Q: How does a small helical binder cover a surface where exposed aromatic rings and prolines lie among charges of both signs? That is the problem at this site on fucose mutarotase, from Boreoeutheria.

The target sequence is: MVVLKGVPALLSPELLFALARMGHGDEIVLADVNFPSSSICRGGPEEIRADGLGIPQLLEAVLQLLPLDTYVQSPAMVMELVPSDRKSGLLTPVWTSYQSILSRAGYEFSLGMGRFAFYERAKKAFAVVATGETALYGNLILKKGVLAPKDLC

The starting design, a 63-residue minibinder, is: PSPRLRRLYREERRLDRRIARLMAEIVRAGGDVAALNARLSALYAQGERLDRRISEQEERDAQ

In silico complex, binder last:
């Protein structure tokens, strides 16, 4: 827990440090419990633990600090269902939460890419946040943007 | 699902097991993982092709 004025308390010191160190265009993954965070991070990204946190609550907190990239159409993306899960009608209600949270922050949410392209992109991320989110297909990539000069102190 | 689509789903499961085993090997590796990650990327490319074939077959089966 972090006790700082203007900072959501659920953001860990490790996560705050990562968010601050990310540059424009760097990406961070909010990973559900089924994501292969340990193997992905062996090749590059920093692995940050956020056990016990859901992704919707974490996303709300992160967006209070992290500007998303407005030079791309979709700075927030999920992994598409694999064909067999799509055919079986698997529901992904957590995506409704993401849409609501991102829309309130002024960003668009879209389907990003197939699972293998998602894994390749995740290997290049700045960090992967391993959460306690149990929703299937909960993984979310965020691309950091910039703050306009008026928003800097 | 058609016999061809069922065969493709079996291929998908087999590929997923190969990927899971390689990911476990990456976690256990005591040194540089660059070669293992290159092998993993090759499996991802196979998976992308397989997912395209599955989607095309699902469309054909729906016609």
């Amino acid at each position: 827990m972090v006790v700082l004025k203007g900072v959501p308390a659920l953001l860990s010191p490790e996560l705050l440090f990562a968010l601050a160190r990310m540059g424009h265009g760097d990406e961070i993954v909010l990973a559900d419990v089924n994501f292969p965070s340990s193997s992905i991070c062996r090749g590059g990204p920093e692995e940050i633990r956020a056990d016990g946190l859901g992704i919707p609550q974490l996303l709300e907190a992160v967006l209070q600090l992290l500007p998303l990239d407005t030079y791309v159409q979709s700075p927030a993306m999920v992994m598409e269902l694999v064909p067999s899960d799509r055919k079986s009608g698997l529901l992904t209600p957590v995506w409704t939460s993401y849409q609501s949270i991102l829309s309130r922050a002024g960003y668009e949410f879209s389907l990003g890419m197939g699972r293998f392209a998602f894994y390749e992109r995740a290997k290049k991320a700045f960090a992967v946040v391993a959460t306690g989110e149990t929703a299937l297909y909960g993984n979310l990539i965020l691309k950091k943007g910039v703050l306009a000069p008026k928003d800097l102190c | 699902p058609s016999p061809r689509l069922r065969r493709l789903y079996r291929e998908e499961r087999r590929l997923d097991r190969r990927i899971a085993r390689l990911m476990a090997e990456i976690v256990r590796a005591g040194g540089d993982v660059a070669a293992l990650n290159a092998r993993l990327s090759a499996l991802y490319a196979q998976g992308e092709r397989l997912d395209r074939r599955i989607s095309e077959q699902e469309e054909r089966d729906a016609q």

A: It has to bury nonpolar surface while leaving each charged group either water or a suitable partner. The structures and binding outcomes discussed here are all computed predictions, not measurements. Each variant is compared with its parent, the best design up to that point, and substitutions are always in the binder.

Q: What does Met23 to His do, in the first helix?

A: Predicted binding is stronger, and His23 is carried forward. Methionine lies against target Pro36, Ser39 and Tyr119. Histidine gives up Tyr119 but keeps the other two and adds a hydrogen bond to Ser39. A ring that can both pack and hydrogen bond probably suits this partly polar patch.

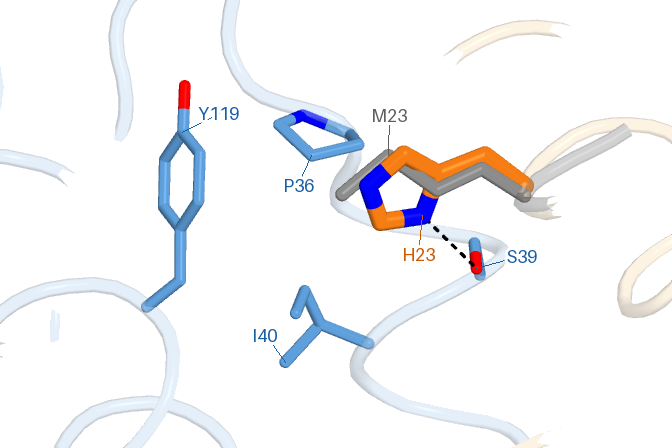
Met23 to His near target Pro36, Ser39, Ile40 and Tyr119, with the old side chain gray, the new one orange and target residues blue. Here and below, any dashes link polar atoms that lie close in one sampled model; the discussion ignores those that don't recur across predictions.

Q: What about Glu12 to Ser, Gly47 to Ser and Glu48 to Asn together?

A: They are expected to hurt greatly, so the parent stays. In the parent, Glu12 hydrogen bonds to target Ser84 and forms a salt bridge with Arg115, while Glu48 rests on target Phe116 and Gly47 only grazes it. The variant cannot be placed reliably. Losing the salt bridge may matter, but no single substitution can be blamed.

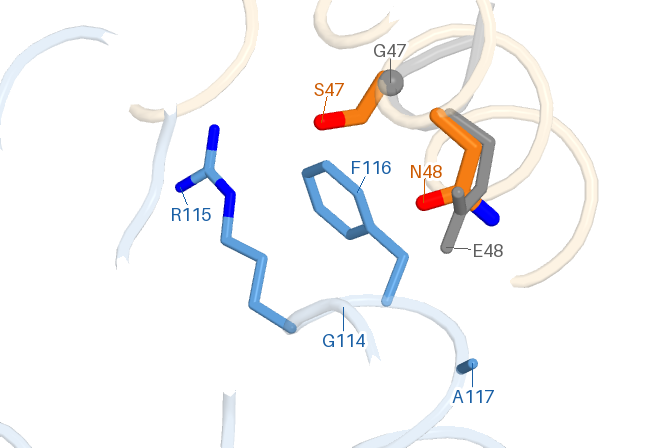
Glu48 to Asn and Gly47 to Ser, laid onto the parent's pose beside target Gly114, Arg115, Phe116 and Ala117.

Q: And Glu58 to Ile, toward the end of the second helix?

A: This is expected to help, and Ile58 joins the parent. Both side chains touch target Pro83 and Lys87, but isoleucine is plausibly a better match for the proline ring and the lysine's hydrocarbon stem. The gain comes even though binder Glu12 loses its hydrogen bond to target Ser84.

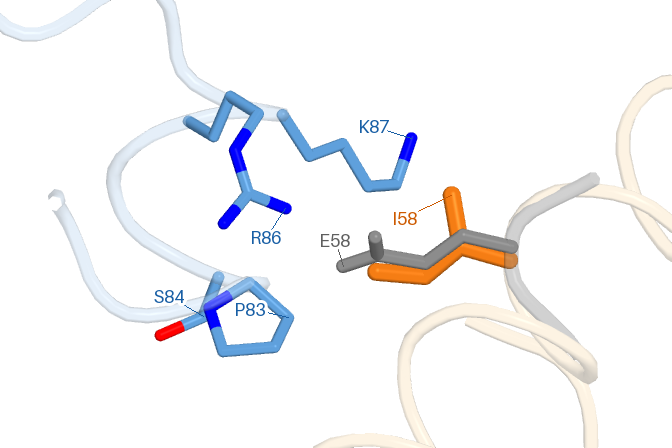
Glu58 to Ile beside target Pro83, Ser84, Arg86 and Lys87.

Q: How does Ser41 to Asp fare, earlier in that helix?

A: Predicted binding is weaker, so serine remains. Its hydroxyl hydrogen bonds to both Glu120 and Lys123 of the target. Aspartate makes a salt bridge with the lysine but brings a negative charge close to the glutamate, which likely costs more than the bridge returns.

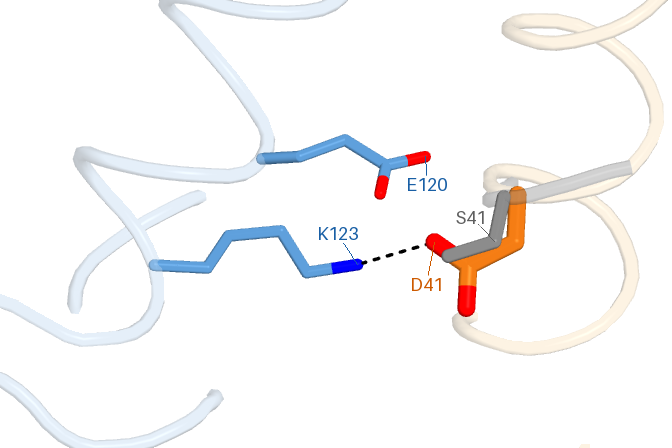
Ser41 to Asp with target Glu120 and Lys123.

Q: What happens with Val27 to Thr, late in the first helix?

A: Predicted binding is about the same, and valine stays. Threonine trades valine's packing against target Ser38 and Ser39 for a hydrogen bond to the Ser39 backbone, apparently an even exchange. Its own backbone still bonds to target Arg42.

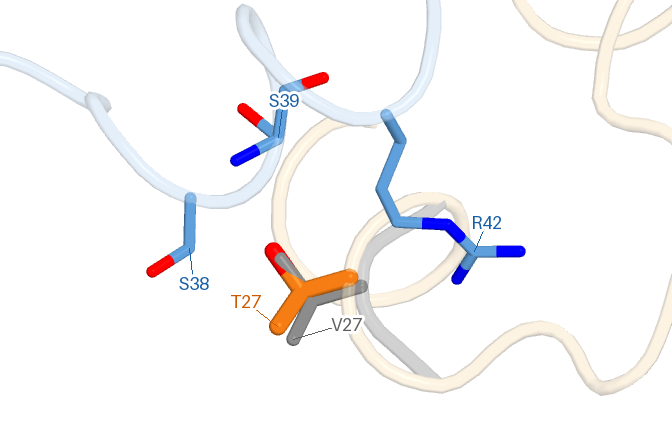
Val27 to Thr next to target Ser38, Ser39 and Arg42.

Q: And Tyr44 to Lys, in the second helix?

A: Predicted binding is far weaker, and the variant is dropped. Tyrosine spreads across target Phe116, Tyr119 and Glu120. With lysine there is no dependable model of the complex, so its contacts are unknown. Presumably a flexible, charged chain is a poor substitute for a broad ring against two aromatic residues.

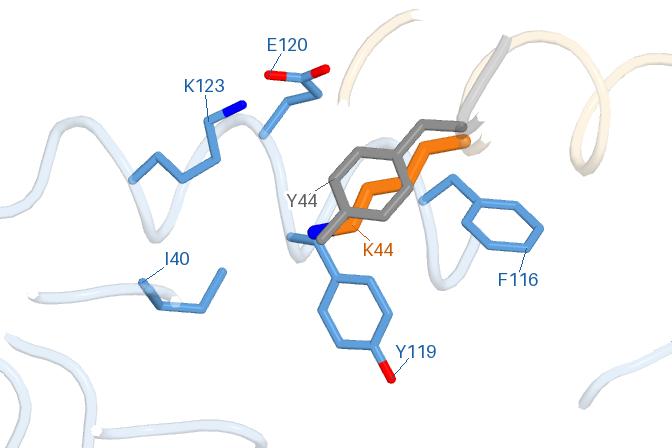
Tyr44 to Lys, overlaid on the parent's pose near target Phe116, Tyr119 and Glu120.

Q: What comes of combining Ile19 to Thr, Ile26 to Ala and Asp51 to Val?

A: The combination is expected to hurt badly and is not kept. The binder sits differently on the target. Position 19 goes from packing against target Phe116 to skimming Arg115, and position 26 loses its hold on target Ser39 and Arg42. Asp51 touches target Pro83 and pairs with Arg115, whereas valine settles on Phe116 and Tyr119. With the whole pose shifted, the three effects cannot be separated.

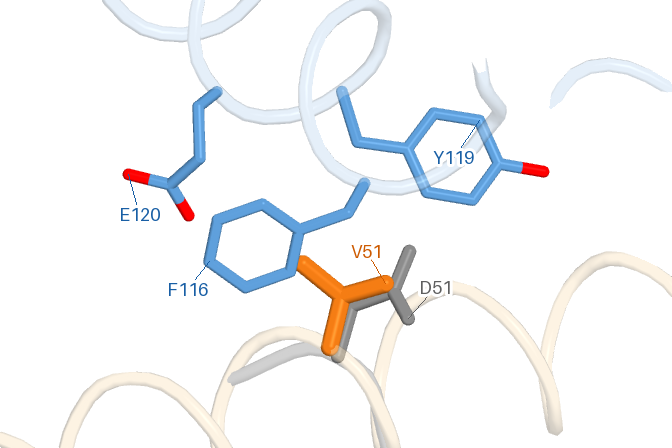
Asp51 to Val, with the parent laid onto the new pose by target Phe116, Tyr119 and Glu120.

Q: How about Tyr9 to Leu, Tyr44 to Glu and Ile58 to Tyr?

A: Together they weaken predicted binding, so the parent stands. Leu9 lacks tyrosine's contact with target Ser84, although Tyr58 reaches that serine as well as Pro83 and Lys87. Glu44 keeps target Phe116 and Glu120, loses Tyr119, and puts two negative charges close together. Binder Ser41 also loses its bond to target Lys123. Repulsion is a plausible contributor, though this variant does not isolate it.

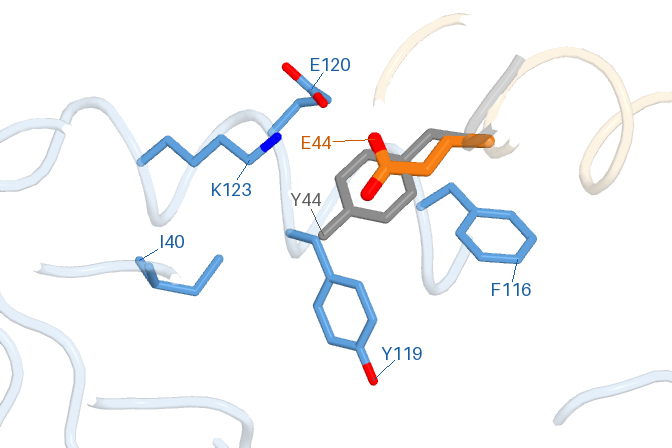
Tyr44 to Glu among target Ile40, Phe116, Tyr119, Glu120 and Lys123.

Q: What does Val27 to Ala do?

A: It leaves predicted binding essentially unchanged and is not adopted. Alanine still meets target Ser38 and Ser39, though the backbone hydrogen bond to Arg42 is gone. Taken with threonine, this suggests that position 27 accepts various small side chains.

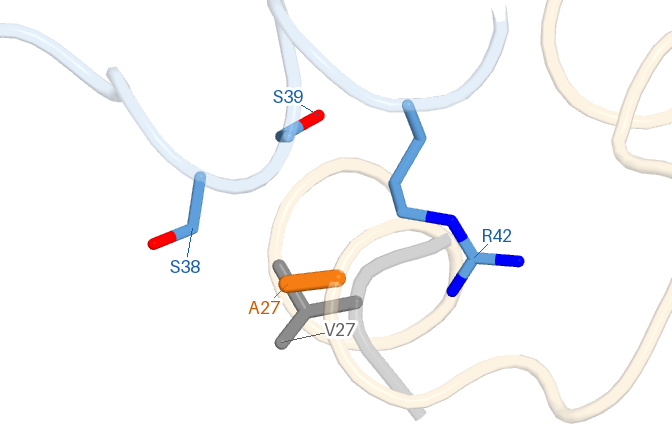
Val27 to Ala beside target Ser38, Ser39 and Arg42.

Q: And Asp51 to Lys, in the second helix?

A: A large loss of binding is predicted, so aspartate stays. The parent's contact with target Pro83 and salt bridge with Arg115 give way to a complex too uncertain to interpret. In the parent's pose, lysine would face arginine, probably turning attraction into repulsion.

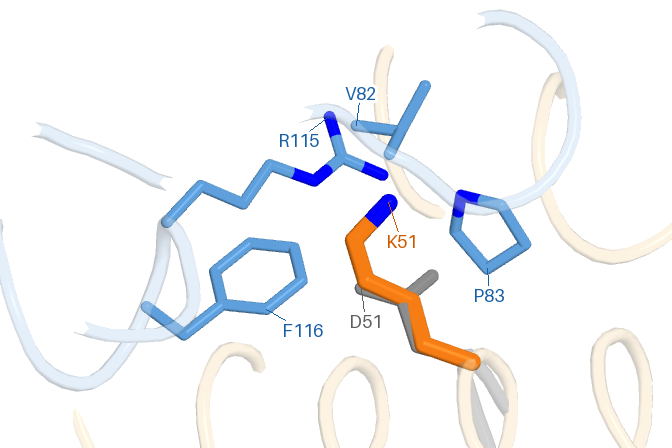
Asp51 to Lys, placed on the parent's pose with target Val82, Pro83, Arg115 and Phe116.

Q: What about Gly31 to Tyr, in the loop between the helices?

A: It is expected to hurt severely, and glycine is retained. The glycine backbone hydrogen bonds to target Arg42, while tyrosine finds no lasting contact. The backbone bonds from binder Ile26 and Ala29 to that arginine disappear too. Glycine can adopt backbone angles that strain other residues, so it may be what lets this turn wrap around the arginine.

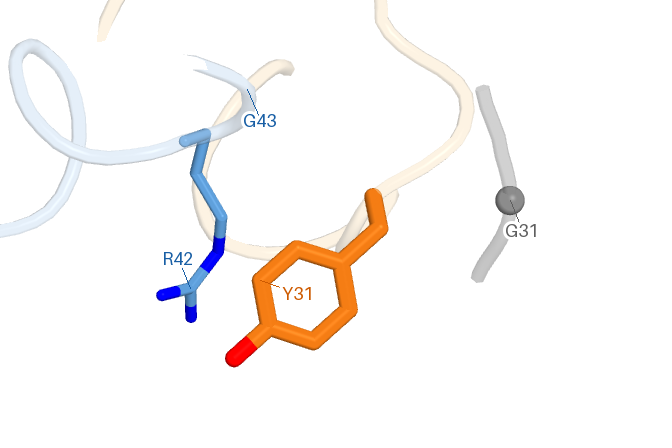
Gly31 to Tyr, with the parent laid onto the new pose near target Arg42 and Gly43.

Q: How does Tyr44 to Leu compare with the parent?

A: Its predicted binding is weaker, and it is set aside. Leucine touches the same target residues, Phe116, Tyr119 and Glu120, and binder Asp51 even gains contact with Phe116. The contacts alone do not explain the loss. Perhaps a flat ring covers this patch more fully than a branched chain.

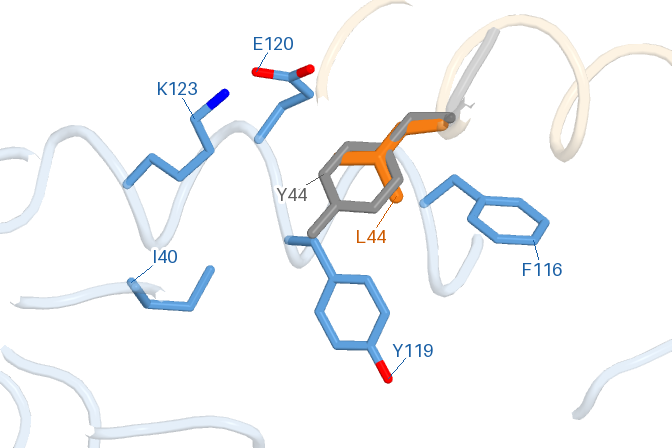
Tyr44 to Leu facing target Phe116, Tyr119 and Glu120.

Q: And Ile54 to Leu, further along that helix?

A: No real difference in binding is expected, so isoleucine remains. Either isomer rests against target Pro83, which seems to accept both nonpolar shapes.

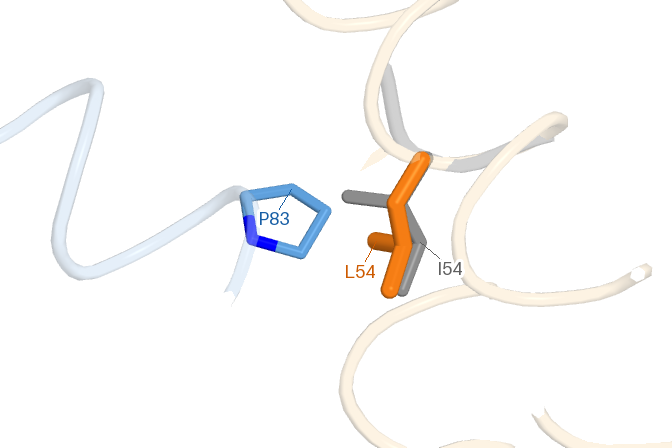
Ile54 to Leu beside target Pro83.

Q: What happens with Ile19 to Trp, in the first helix?

A: Predicted binding becomes much weaker, and the parent keeps Ile19. Isoleucine sits against target Phe116, whereas tryptophan lies on Pro36 and Tyr119. The bulky indole may not fit where isoleucine does, and its new contacts apparently fail to compensate.

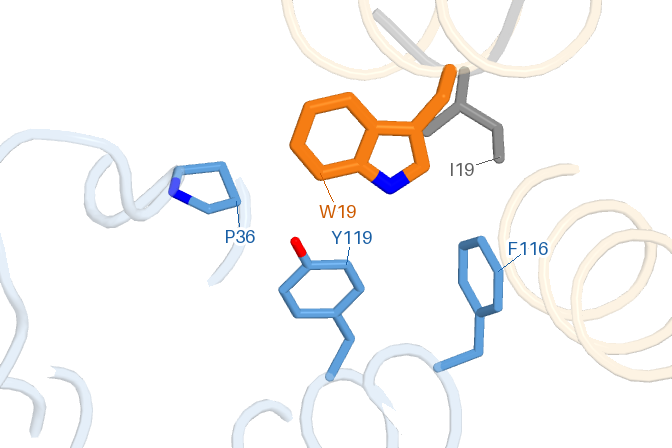
Ile19 to Trp with target Pro36, Phe116 and Tyr119.

Q: What about Asp51 to Ile?

A: This is expected to hurt a great deal and is discarded. The Pro83 contact and the salt bridge with target Arg115 are lost, and the binder takes another pose, with isoleucine against Arg115, Phe116 and Tyr119. Since a neutral replacement fares badly as well as a positive one, the negative charge itself appears important.

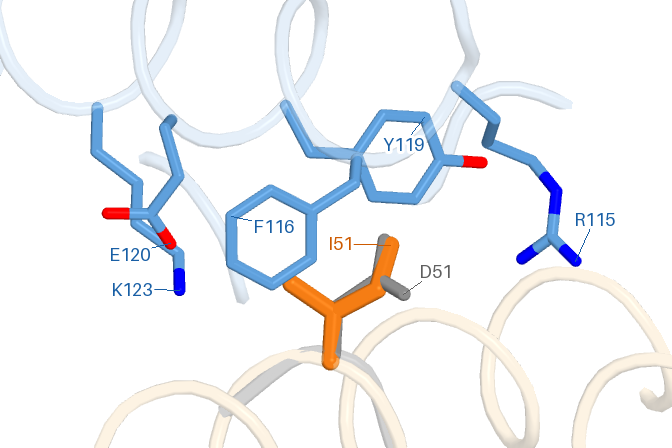
Asp51 to Ile, with the parent overlaid on the new pose near target Arg115, Phe116 and Tyr119.

Q: And Tyr44 to Glu on its own?

A: Weaker binding is predicted, so tyrosine stays. Glutamate keeps only the packing against target Phe116 and sits near the like charge of Glu120. Binder Ser41 loses both its hydrogen bonds, though Glu12 regains its bond to target Ser84. Repulsion may contribute, but the missing ring is what lysine, leucine and glutamate have in common.

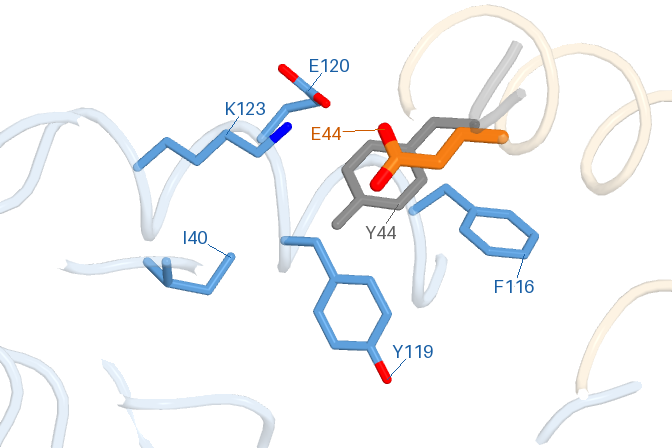
Tyr44 to Glu near target Phe116, Tyr119, Glu120 and Lys123.

Q: What does Ser41 to Asn do?

A: It is expected to hurt and is not carried forward. Asparagine keeps the hydrogen bond to target Lys123 but loses the one to Glu120. As with aspartate, only one partner is satisfied, which suggests that serine's small hydroxyl, both donor and acceptor, fits particularly well between them.

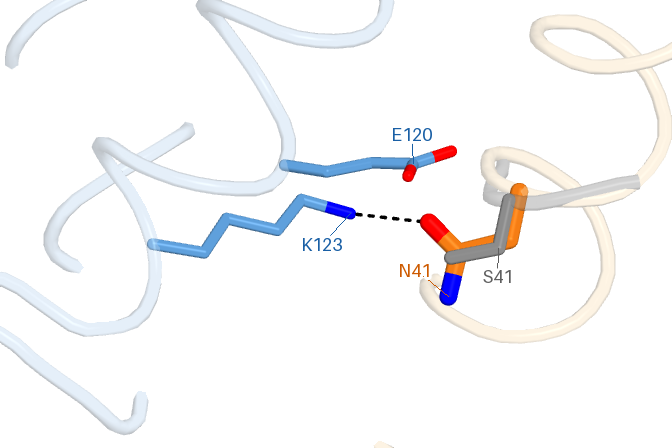
Ser41 to Asn beside target Glu120 and Lys123.

Q: How about Ile26 to Gln, near the end of the first helix?

A: Predicted binding holds roughly level, leaving the parent in place. Glutamine preserves the packing against target Ser39 and Arg42 and the backbone bond to Arg42. Binder Gly31 loses its own bond to that arginine, so one such bond seems dispensable.

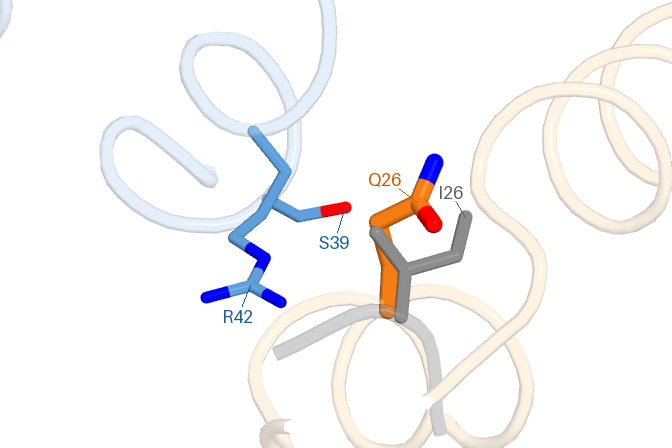
Ile26 to Gln with target Ser39 and Arg42.

Q: And Asp16 to Glu, Val33 to Ile and Asn37 to Asp together?

A: Predicted binding is stronger, and all three are kept. In the first helix, Glu16 maintains the salt bridge with target Arg115, and in the loop Ile33 leans on target Arg42 as valine does. In the second helix, Asn37 hardly reaches target Lys123, whereas Asp37 forms a salt bridge with it. That bridge is a tempting explanation, but the credit belongs to the set.

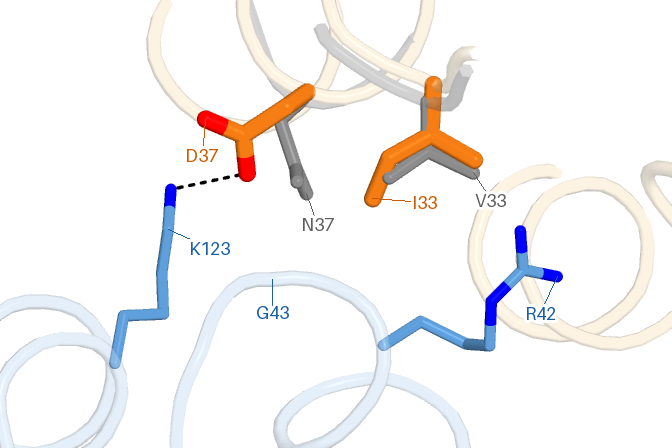
Val33 to Ile and Asn37 to Asp near target Arg42, Gly43 and Lys123.

Q: Which design is best overall?

A: The one carrying Asp16 to Glu, Met23 to His, Val33 to Ile, Asn37 to Asp and Glu58 to Ile. Its predicted binding is far stronger than the starting design's, and its interface is modelled with confidence.

Its sequence is: PSPRLRRLYREERRLERRIARLHAEIVRAGGDIAALDARLSALYAQGERLDRRISEQIERDAQ

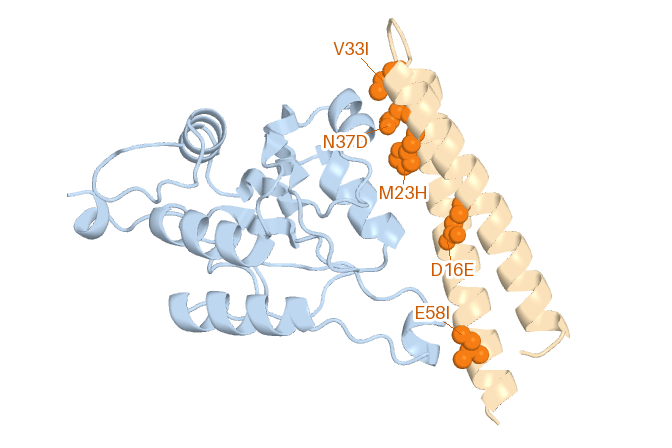
The whole final complex, with the target pale blue, the binder pale orange and side chains that differ from the start as orange spheres.

Q: So what does this target want from a binder?

A: The predictions favor a nonpolar center with well-matched polar groups around it. Binder Tyr44 supplies a ring for target Phe116 and Tyr119, and Ile19 a medium-sized nonpolar chain for Phe116. Aliphatic residues at binder positions 54 and 58 cover target Pro83, while His23 packs against target Pro36 and Ser39.

Around these, they favor acids facing target Arg115, most clearly binder Asp51, accompanied by Glu12 and Glu16. A small hydroxyl at binder position 41 links target Glu120 and Lys123, with Asp37 also pairing with the lysine. The turn containing binder Gly31 offers its backbone to target Arg42. Positions 26, 27 and 54 allow some latitude.

The predictions argue against removing the acid at 51, the ring at 44 or the serine at 41, against bulky rings at 19 or 31, and against placing a negative charge beside target Glu120.